User: The target is a MoaD/ThiS family protein from Candidatus Lokiarchaeota archaeon: MIMKVEILYFADFKDITGKDREFLELKENTVEGLTSEILSKYNPLKNLIWDEEIKKLKGNISIVINDKLITDKNKGETELIDGDKVAFLLPFAGG

The starting nanobody, numbered sequentially along its chain, is: QVQLVESGGGLVQAGGSLRLSCAASGFISGNNITWWYRQAPGKEREWVAAINGSGSDTWYADSVKGRFTISRDNAKNTVYLQMNSLKPEDTAVYYCNVLDLDSKDRSGEYWGQGTQVTVSA

A model of the two together, with the target as the first chain:
Amino acid sequence: MIMKVEILYFADFKDITGKDREFLELKENTVEGLTSEILSKYNPLKNLIWDEEIKKLKGNISIVINDKLITDKNKGETELIDGDKVAFLLPFAGG
Amino acid sequence: QVQLVESGGGLVQAGGSLRLSCAASGFISGNNITWWYRQAPGKEREWVAAINGSGSDTWYADSVKGRFTISRDNAKNTVYLQMNSLKPEDTAVYYCNVLDLDSKDRSGEYWGQGTQVTVSA
């Protein structure tokens, strides 16, 4: 089964990607799998969300999946299902 | 066009209470997340509380747990922040922010202009 999610780009993410949102097909059905897909497509996002030292999402990044806020340390392991809407949120104020 | 207007701020003594309101005009889908943020002079803006569109889930920063309650009245398009047991360190401008996850326009993120809360010792 092909799994698709919709990723939403706010603030600096919109500037880097040039998009408000897009659908992505995932090989791995987790937040970390989604992260791998967007980083391969938009390498500069790495500087915003990825911690190269521990090979995980930065601890200060919050994740929204549909209408749920995910803030724990293991947020990368969170499972995604077909049709989920996902956003990465930075710890600074919006405009 | 969505606009958010905060109200309910003011001056209160430590130990007191205030209720903030964030009234939205315009259409926001039921699939949203609404936050209260605050910013004290010289400090970075920080997240305080959040609520989903239905009101079924709420989240709080550790610094306010047990003292603040976020709620919403969807018939009035309004989100509230009940602030009890206020401390001087709660002094800040409080902002509401909405992310509309189903927005069809270019921006699904809206910010209010803020309301001042001042807690005197």
């Amino acid at each position: 089964m092909i799994m698709k999610v919709e990723i939403l780009y706010f603030a600096d993410f919109k500037d880097i990607t040039g998009k408000d949102r897009e659908f992505l097909e995932l090989k791995e059905n987790t937040v970390e799998g989604l992260t791998s897909e967007i980083l391969s497509k938009y390498n500069p996002l790495k500087n915003l969300i990825w911690d190269e030292e521990i090979k995980k999402l930065k601890g200060n990044i919050s994740i929204v999946i549909n209408d749920k806020l995910i803030t724990d340390k293991n947020k990368g392991e969170t499972e995604l299902i077909d049709g989920d809407k996902v956003a990465f949120l930075l710890p600074f104020a919006g405009g | 066009q969505v606009q958010l207007v905060e109200s309910g701020g003011g001056l209160v003594q430590a130990g007191g209470s205030l209720r903030l309101s964030c009234a939205a005009s315009g259409f926001i889908s039921g699939n949203n997340i609404t936050w209260w943020y605050r910013q004290a002079p010289g400090k970075e803006r920080e997240w305080v509380a959040a609520i989903n569109g239905s009101g079924s889930d709420t989240w709080y920063a550790d610094s306010v747990k047990g003292r603040f309650t976020i709620s919403r009245d969807n018939a009035k398009n309004t989100v509230y922040l009940q602030m009890n047991s206020l401390k001087p360190e709660d002094t800040a401008v409080y902002y509401c922010n909405v992310l509309d996850l189903d927005s069809k326009d270019r921006s699904g993120e809206y910010w209010g202009q803020g309301t001042q809360v001042t807690v005197s010792a």

Advisor: All structures and binding changes here are computed predictions, not experimental observations.

User: What does p.Leu99Met + p.Asp102Ser do to the binder?

Advisor: Predicted affinity is much lower. In the parent sequence, these CDR3 residues have different jobs: Leu99 packs against target Phe10 and Leu89, and Asp102 forms a salt bridge with target Lys85. The mutant has no reliable pose, but a more flexible side chain and a lost charge could both contribute.

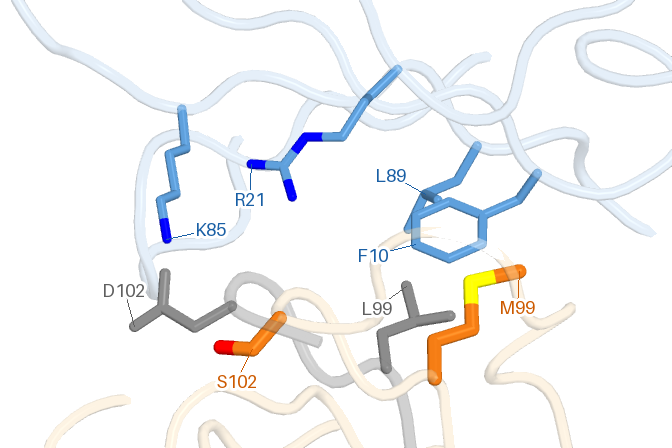
The swaps p.Leu99Met + p.Asp102Ser, with old side chains gray, new ones orange, and target Phe10, Arg21, Lys85 and Leu89 blue. In every panel, a dashed line is a polar contact in that particular model; a bond that most other predictions lack is treated as absent in the text.

User: And p.Leu99Ile + p.Asp102Met?

Advisor: This too is expected to reduce affinity greatly, and its binding mode is uncertain. Isoleucine branches closer to the backbone than leucine and may fit target Phe10 and Leu89 poorly, while methionine cannot form the salt bridge.

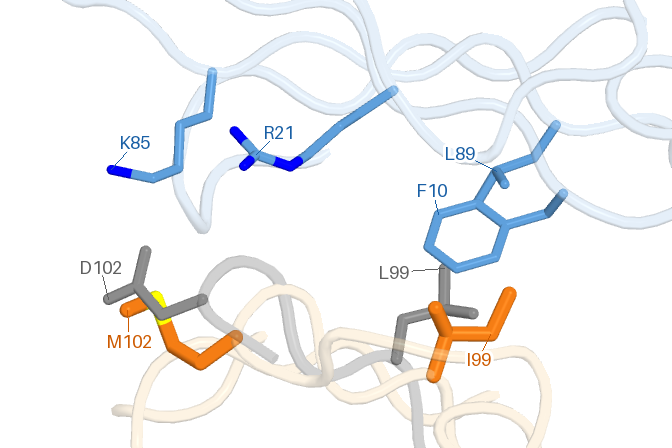
The swaps p.Leu99Ile + p.Asp102Met with target Phe10, Arg21, Lys85 and Leu89.

User: What about p.Ile33Gly + p.Glu109Ser?

Advisor: Predicted affinity is far lower. The parent's Ile33, in CDR1, rests against target Asp67, and its CDR3 Glu109 against target Phe10. Both swaps shorten a side chain and probably remove packing, though there is no dependable structure to confirm it.

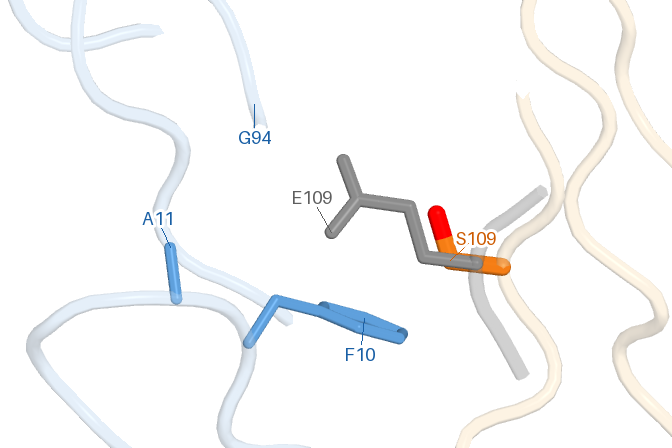
The swap p.Glu109Ser laid onto the parent's pose, with target Phe10, Ala11 and Gly94.

User: How does p.Asn52Lys + p.Arg106Lys fare?

Advisor: It is expected to reduce affinity sharply. In the parent, CDR2 Asn52 hydrogen-bonds to target Asp67, and the backbone of CDR3 Arg106 to target Lys14. Lysine might complement an aspartate's charge yet be too long for position 52. The mutant cannot be placed reliably, so that remains a guess.

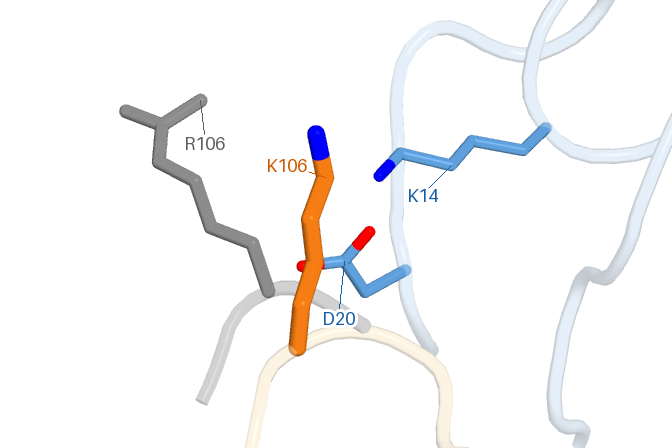
The swap p.Arg106Lys with target Lys14 and Asp20.

User: What happens with p.Ile33Gln + p.Glu109Ser?

Advisor: Predicted affinity is again much lower, with no trustworthy pose. Glutamine could in principle hydrogen-bond to target Asp67, but gives up isoleucine's hydrophobic surface. Because the glycine mutant also carries Ser109, lost packing against target Phe10 could explain both results.

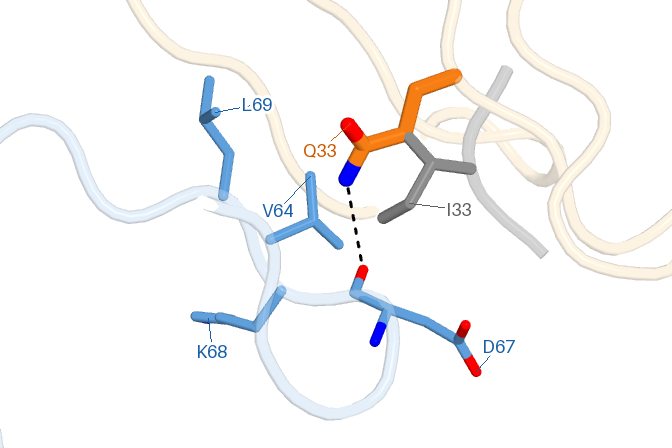
The swap p.Ile33Gln with target Val64, Asp67, Lys68 and Leu69.

User: And p.Asp100Glu + p.Gly108Tyr?

Advisor: A large reduction in affinity is expected. In the parent's CDR3, Asp100 has no stable target contact and Gly108 only grazes target Phe10. With the mutant's placement unresolved, contacts do not explain the loss, although replacing glycine with a bulky ring might distort the loop.

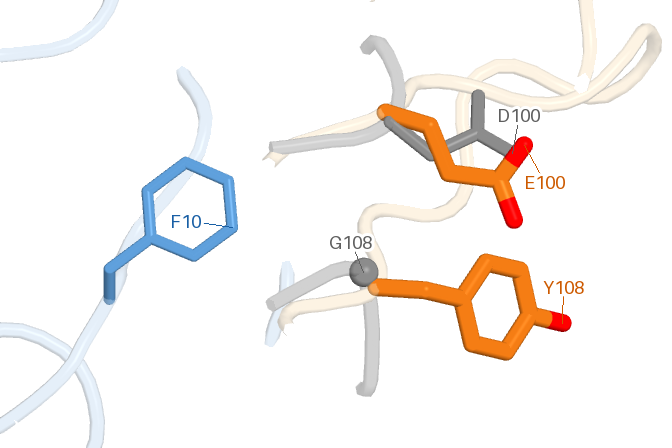
The swaps p.Asp100Glu + p.Gly108Tyr laid onto the parent's pose, with target Phe10.

User: What does p.Ser103Gly + p.Ser107Thr do?

Advisor: Predicted affinity is essentially unchanged, so the parent sequence stays. CDR3 position 103 bonds to target Arg21 through its backbone, which glycine preserves. Ser107 only brushes target Lys14, so little seems lost when threonine makes no lasting contact. Elsewhere, binder Trp111 shifts from target Ala93 to Phe92.

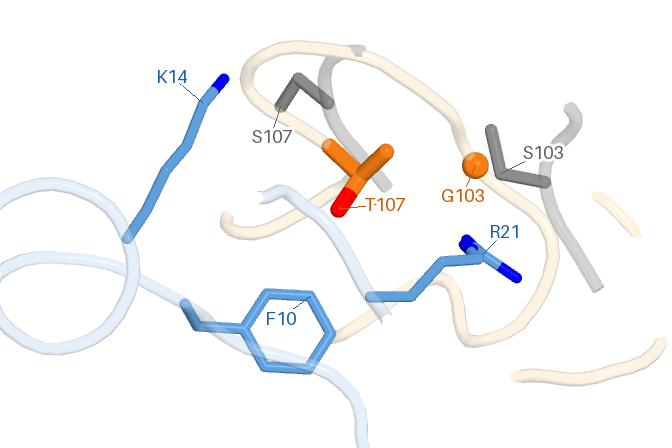
The swaps p.Ser103Gly + p.Ser107Thr with target Phe10, Lys14 and Arg21.

User: How about p.Asn52Lys + p.Asp57Tyr?

Advisor: This mutant has far lower predicted affinity and no convincing pose. The parent's CDR2 engages two neighbouring target residues: Asn52 hydrogen-bonds to Asp67, and Asp57 forms a salt bridge with Lys68. Removing the acid while adding a positive charge plausibly spoils that match.

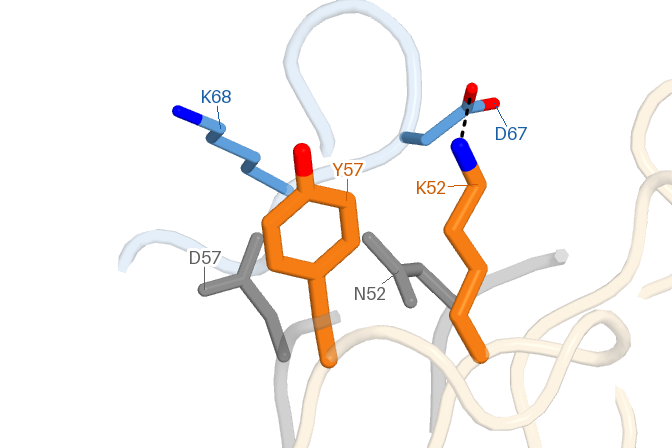
The swaps p.Asn52Lys + p.Asp57Tyr with target Asp67 and Lys68.

User: And p.Asn31Lys + p.Ile33Pro?

Advisor: These are expected to reduce affinity greatly. The parent's Asn31 lightly touches target Asn66, Asp67 and Lys85, while Ile33 packs against that aspartate. The new contacts are uncertain, but proline may bend CDR1, and lysine may repel target Lys85.

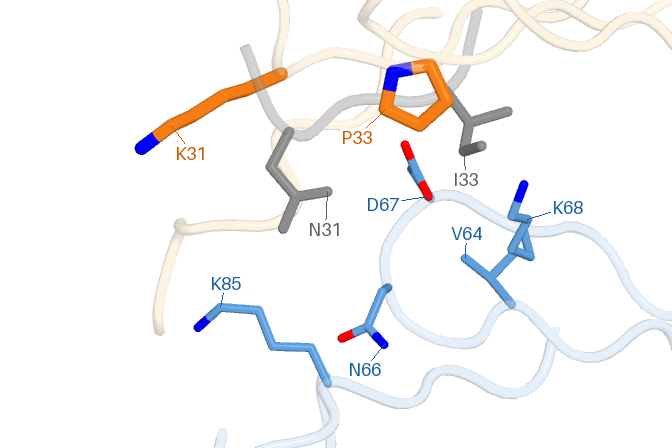
The swaps p.Asn31Lys + p.Ile33Pro laid onto the parent's pose, with target Val64, Asn66, Asp67, Lys68 and Lys85.

User: What happens with p.Ile33Leu + p.Glu109Val?

Advisor: This is expected to enhance affinity greatly, and it becomes the parent sequence. Leu33 packs against target Val64, whereas isoleucine meets Asp67. Val109 keeps the contact with target Phe10 without bringing a charge to the ring. Better hydrophobic matching at either site may explain the gain.

Elsewhere, binder Trp59 gains target Thr71, and binder Trp111 gains target Pro91. Binder Leu101 moves from target Leu8 and Val64 to Asp67. The salt bridge from Asp102 to target Lys85 disappears, suggesting it is dispensable.

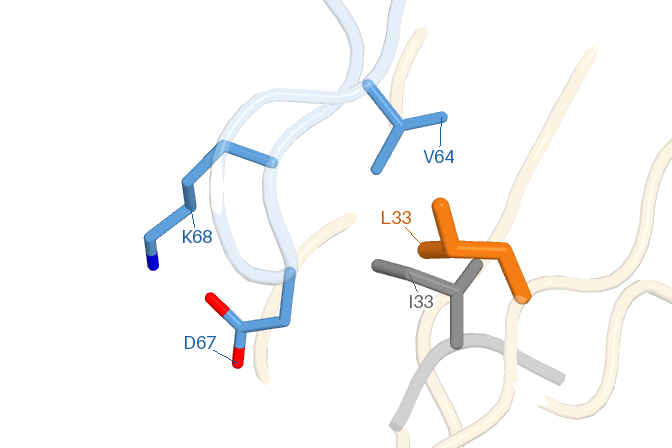
The swap p.Ile33Leu with target Val64, Asp67 and Lys68.

User: What about p.Asn97Arg + p.Lys104Arg?

Advisor: Predicted affinity is higher, and both swaps join the parent sequence. Neither old CDR3 residue contacts the target consistently. The longer Arg97 lies against target Leu89 and hydrogen-bonds to the backbone of Leu90 and Gly95. Arg104 sits near target Arg21, a potentially repulsive pairing, and binder Trp111 loses target Ala93. The contacts of Arg97 offer a plausible explanation, but neither swap is tested alone.

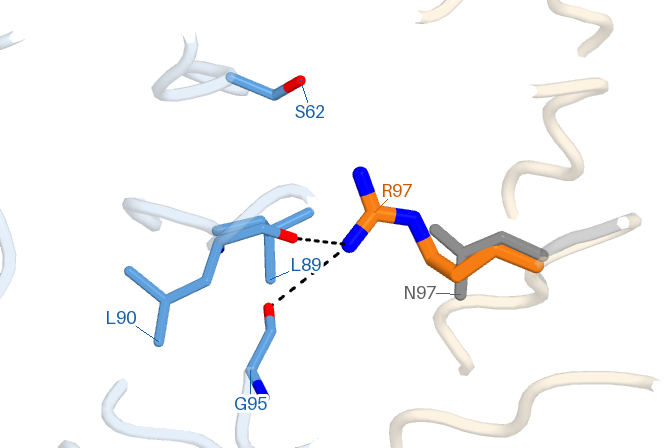
The swap p.Asn97Arg with target Ser62, Leu89, Leu90 and Gly95.

User: How does p.Trp35Met + p.Asp100Arg compare with that parent?

Advisor: Its predicted affinity is much lower. CDR1 Trp35 spans target Val64, Leu69 and Leu89, while the slimmer methionine reaches only the leucines. Position 100 skims target Phe10 either way.

The binder also loses hydrogen bonds from Tyr37 to target Ser62 and from the Asp105 backbone to target Lys14, plus a salt bridge from Arg106 to target Asp15. New packing against target Leu69, Pro91 and Ala93 apparently cannot compensate. The broad ring may help seat the whole interface, though Arg100 could also disturb CDR3.

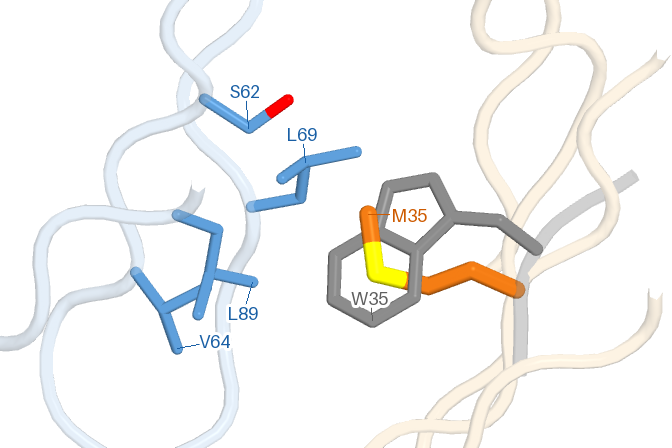
The swap p.Trp35Met with target Ser62, Val64, Leu69 and Leu89.

User: And p.Trp35Asn + p.Arg106Ile?

Advisor: Affinity is expected to fall steeply, and no clear pose emerges. Small, polar asparagine seems a poor cover for the hydrophobic patch under Trp35. Isoleucine could keep the backbone bond to target Lys14, but not the salt bridge to Asp15.

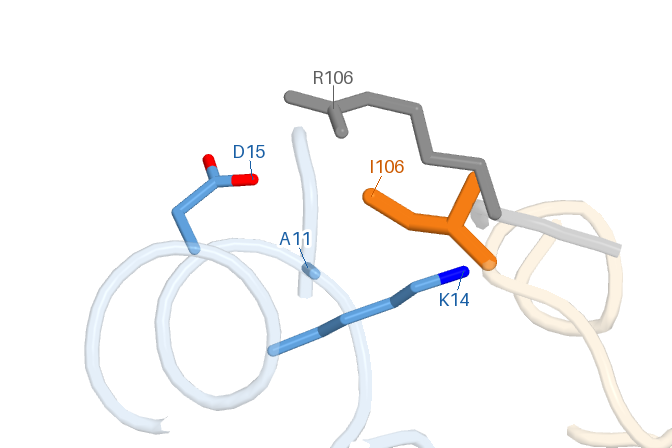
The swap p.Arg106Ile with target Ala11, Lys14 and Asp15.

User: What does p.Leu33Trp + p.Asp105His do?

Advisor: It is expected to reduce affinity greatly. In the current parent, Leu33 rests against target Asp67, and the Asp105 backbone bonds to target Lys14. Tryptophan may crowd its site, or histidine may shift CDR3, but the mutant's geometry is too uncertain to tell.

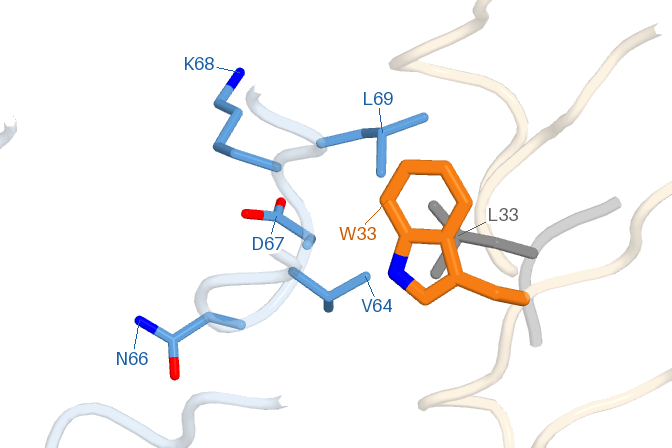
The swap p.Leu33Trp with target Val64, Asn66, Asp67, Lys68 and Leu69.

User: How about p.Leu33Pro + p.Asp100Ser?

Advisor: Predicted affinity is far lower, without a dependable pose. Proline restricts the backbone and may undo leucine's packing against target Asp67. Asp100 hardly reaches target Phe10, yet every mutant replacing it fares badly, so it might support the loop's shape.

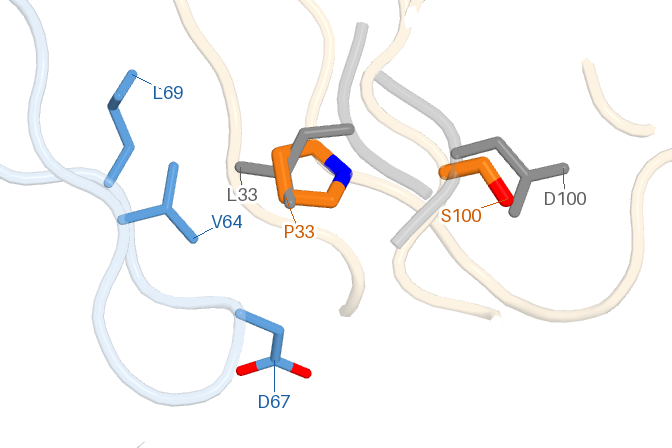
The swaps p.Leu33Pro + p.Asp100Ser with target Val64, Asp67 and Leu69.

User: And p.Trp35Tyr + p.Trp59Ile?

Advisor: Much lower affinity is predicted. The parent's CDR2 Trp59 lies against target Lys68, Leu69 and Thr71 and hydrogen-bonds to the Leu69 backbone. An isoleucine side chain cannot donate that bond, and tyrosine at 35 offers less hydrophobic surface than tryptophan. Either could matter, as the new contacts are unresolved.

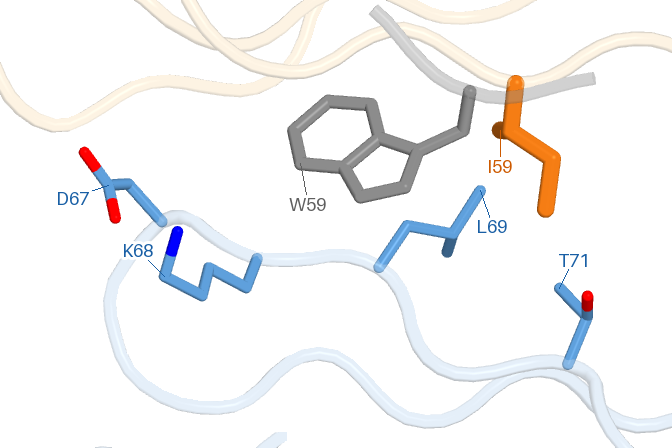
The swap p.Trp59Ile with target Asp67, Lys68, Leu69 and Thr71.

User: What happens with p.Leu101Gly + p.Asp105Leu?

Advisor: The pair is expected to reduce affinity sharply, leaving no reliable pose. Glycine removes the side chain that meets target Asp67 and may loosen CDR3. Leucine at 105 can still form backbone bonds, but a reshaped loop might miss target Lys14.

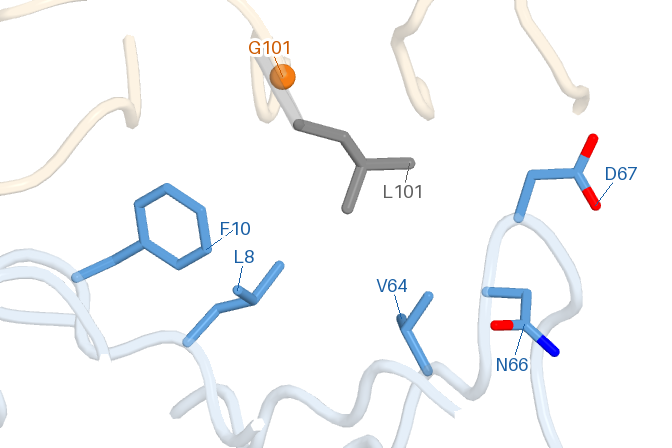
The swap p.Leu101Gly laid onto the parent's pose, with target Leu8, Phe10, Val64, Asn66 and Asp67.

User: What about p.Arg104Val + p.Arg106Asn?

Advisor: Predicted affinity is about the same, so the parent sequence is kept. Val104 makes no steady contact but removes the like charge near target Arg21. Asn106 gives up arginine's bonds to target Lys14 and Asp15. Instead, it packs against target Phe10 and Asp20 and hydrogen-bonds to Arg21 and the Asp20 backbone. Gains and losses may cancel.

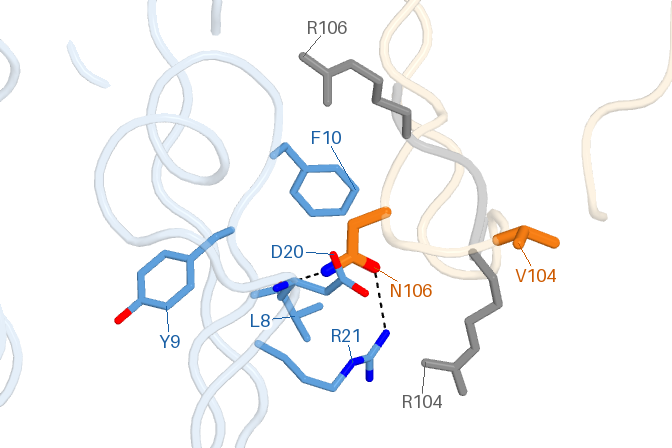
The swaps p.Arg104Val + p.Arg106Asn, with the parent laid onto the mutant's pose beside target Leu8, Tyr9, Phe10, Asp20 and Arg21.

User: Which design is best overall?

Advisor: The one carrying p.Ile33Leu + p.Asn97Arg + p.Lys104Arg + p.Glu109Val, whose predicted affinity is far higher than the starting nanobody's and whose interface is modelled confidently. Its sequence is: QVQLVESGGGLVQAGGSLRLSCAASGFISGNNLTWWYRQAPGKEREWVAAINGSGSDTWYADSVKGRFTISRDNAKNTVYLQMNSLKPEDTAVYYCRVLDLDSRDRSGVYWGQGTQVTVSA

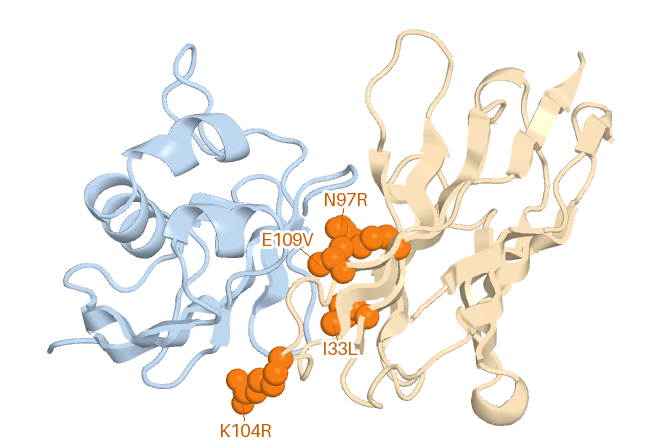
The final complex, with the target pale blue, the binder pale orange and side chains that differ from the start as orange spheres.

User: What does this target want from a binder?

Advisor: The predictions favor a hydrophobic centre: broad Trp35 over target Val64, Leu69 and Leu89, with Leu99 and Val109 against target Phe10. Aromatic residues flank it, with Trp47 and Trp59 on target Leu69 and Thr71, and Tyr37 and Trp111 on target Pro91. Leucines at binder positions 33 and 101 pack against target Asp67.

Around that centre, they favor polar partners: a long hydrogen-bond donor, Arg97, for the target backbone at Leu90 and Gly95, and acidic Asp57 for target Lys68. Binder positions 103, 104, 106 and 107 tolerate some swaps.

They disfavor shrinking Trp35 or Trp59, replacing Leu99, Asp100 or Leu101, and introducing Lys52, Ser109, or glycine, glutamine, proline or tryptophan at 33. Every mutant carries two swaps, so these preferences for single positions remain inferences.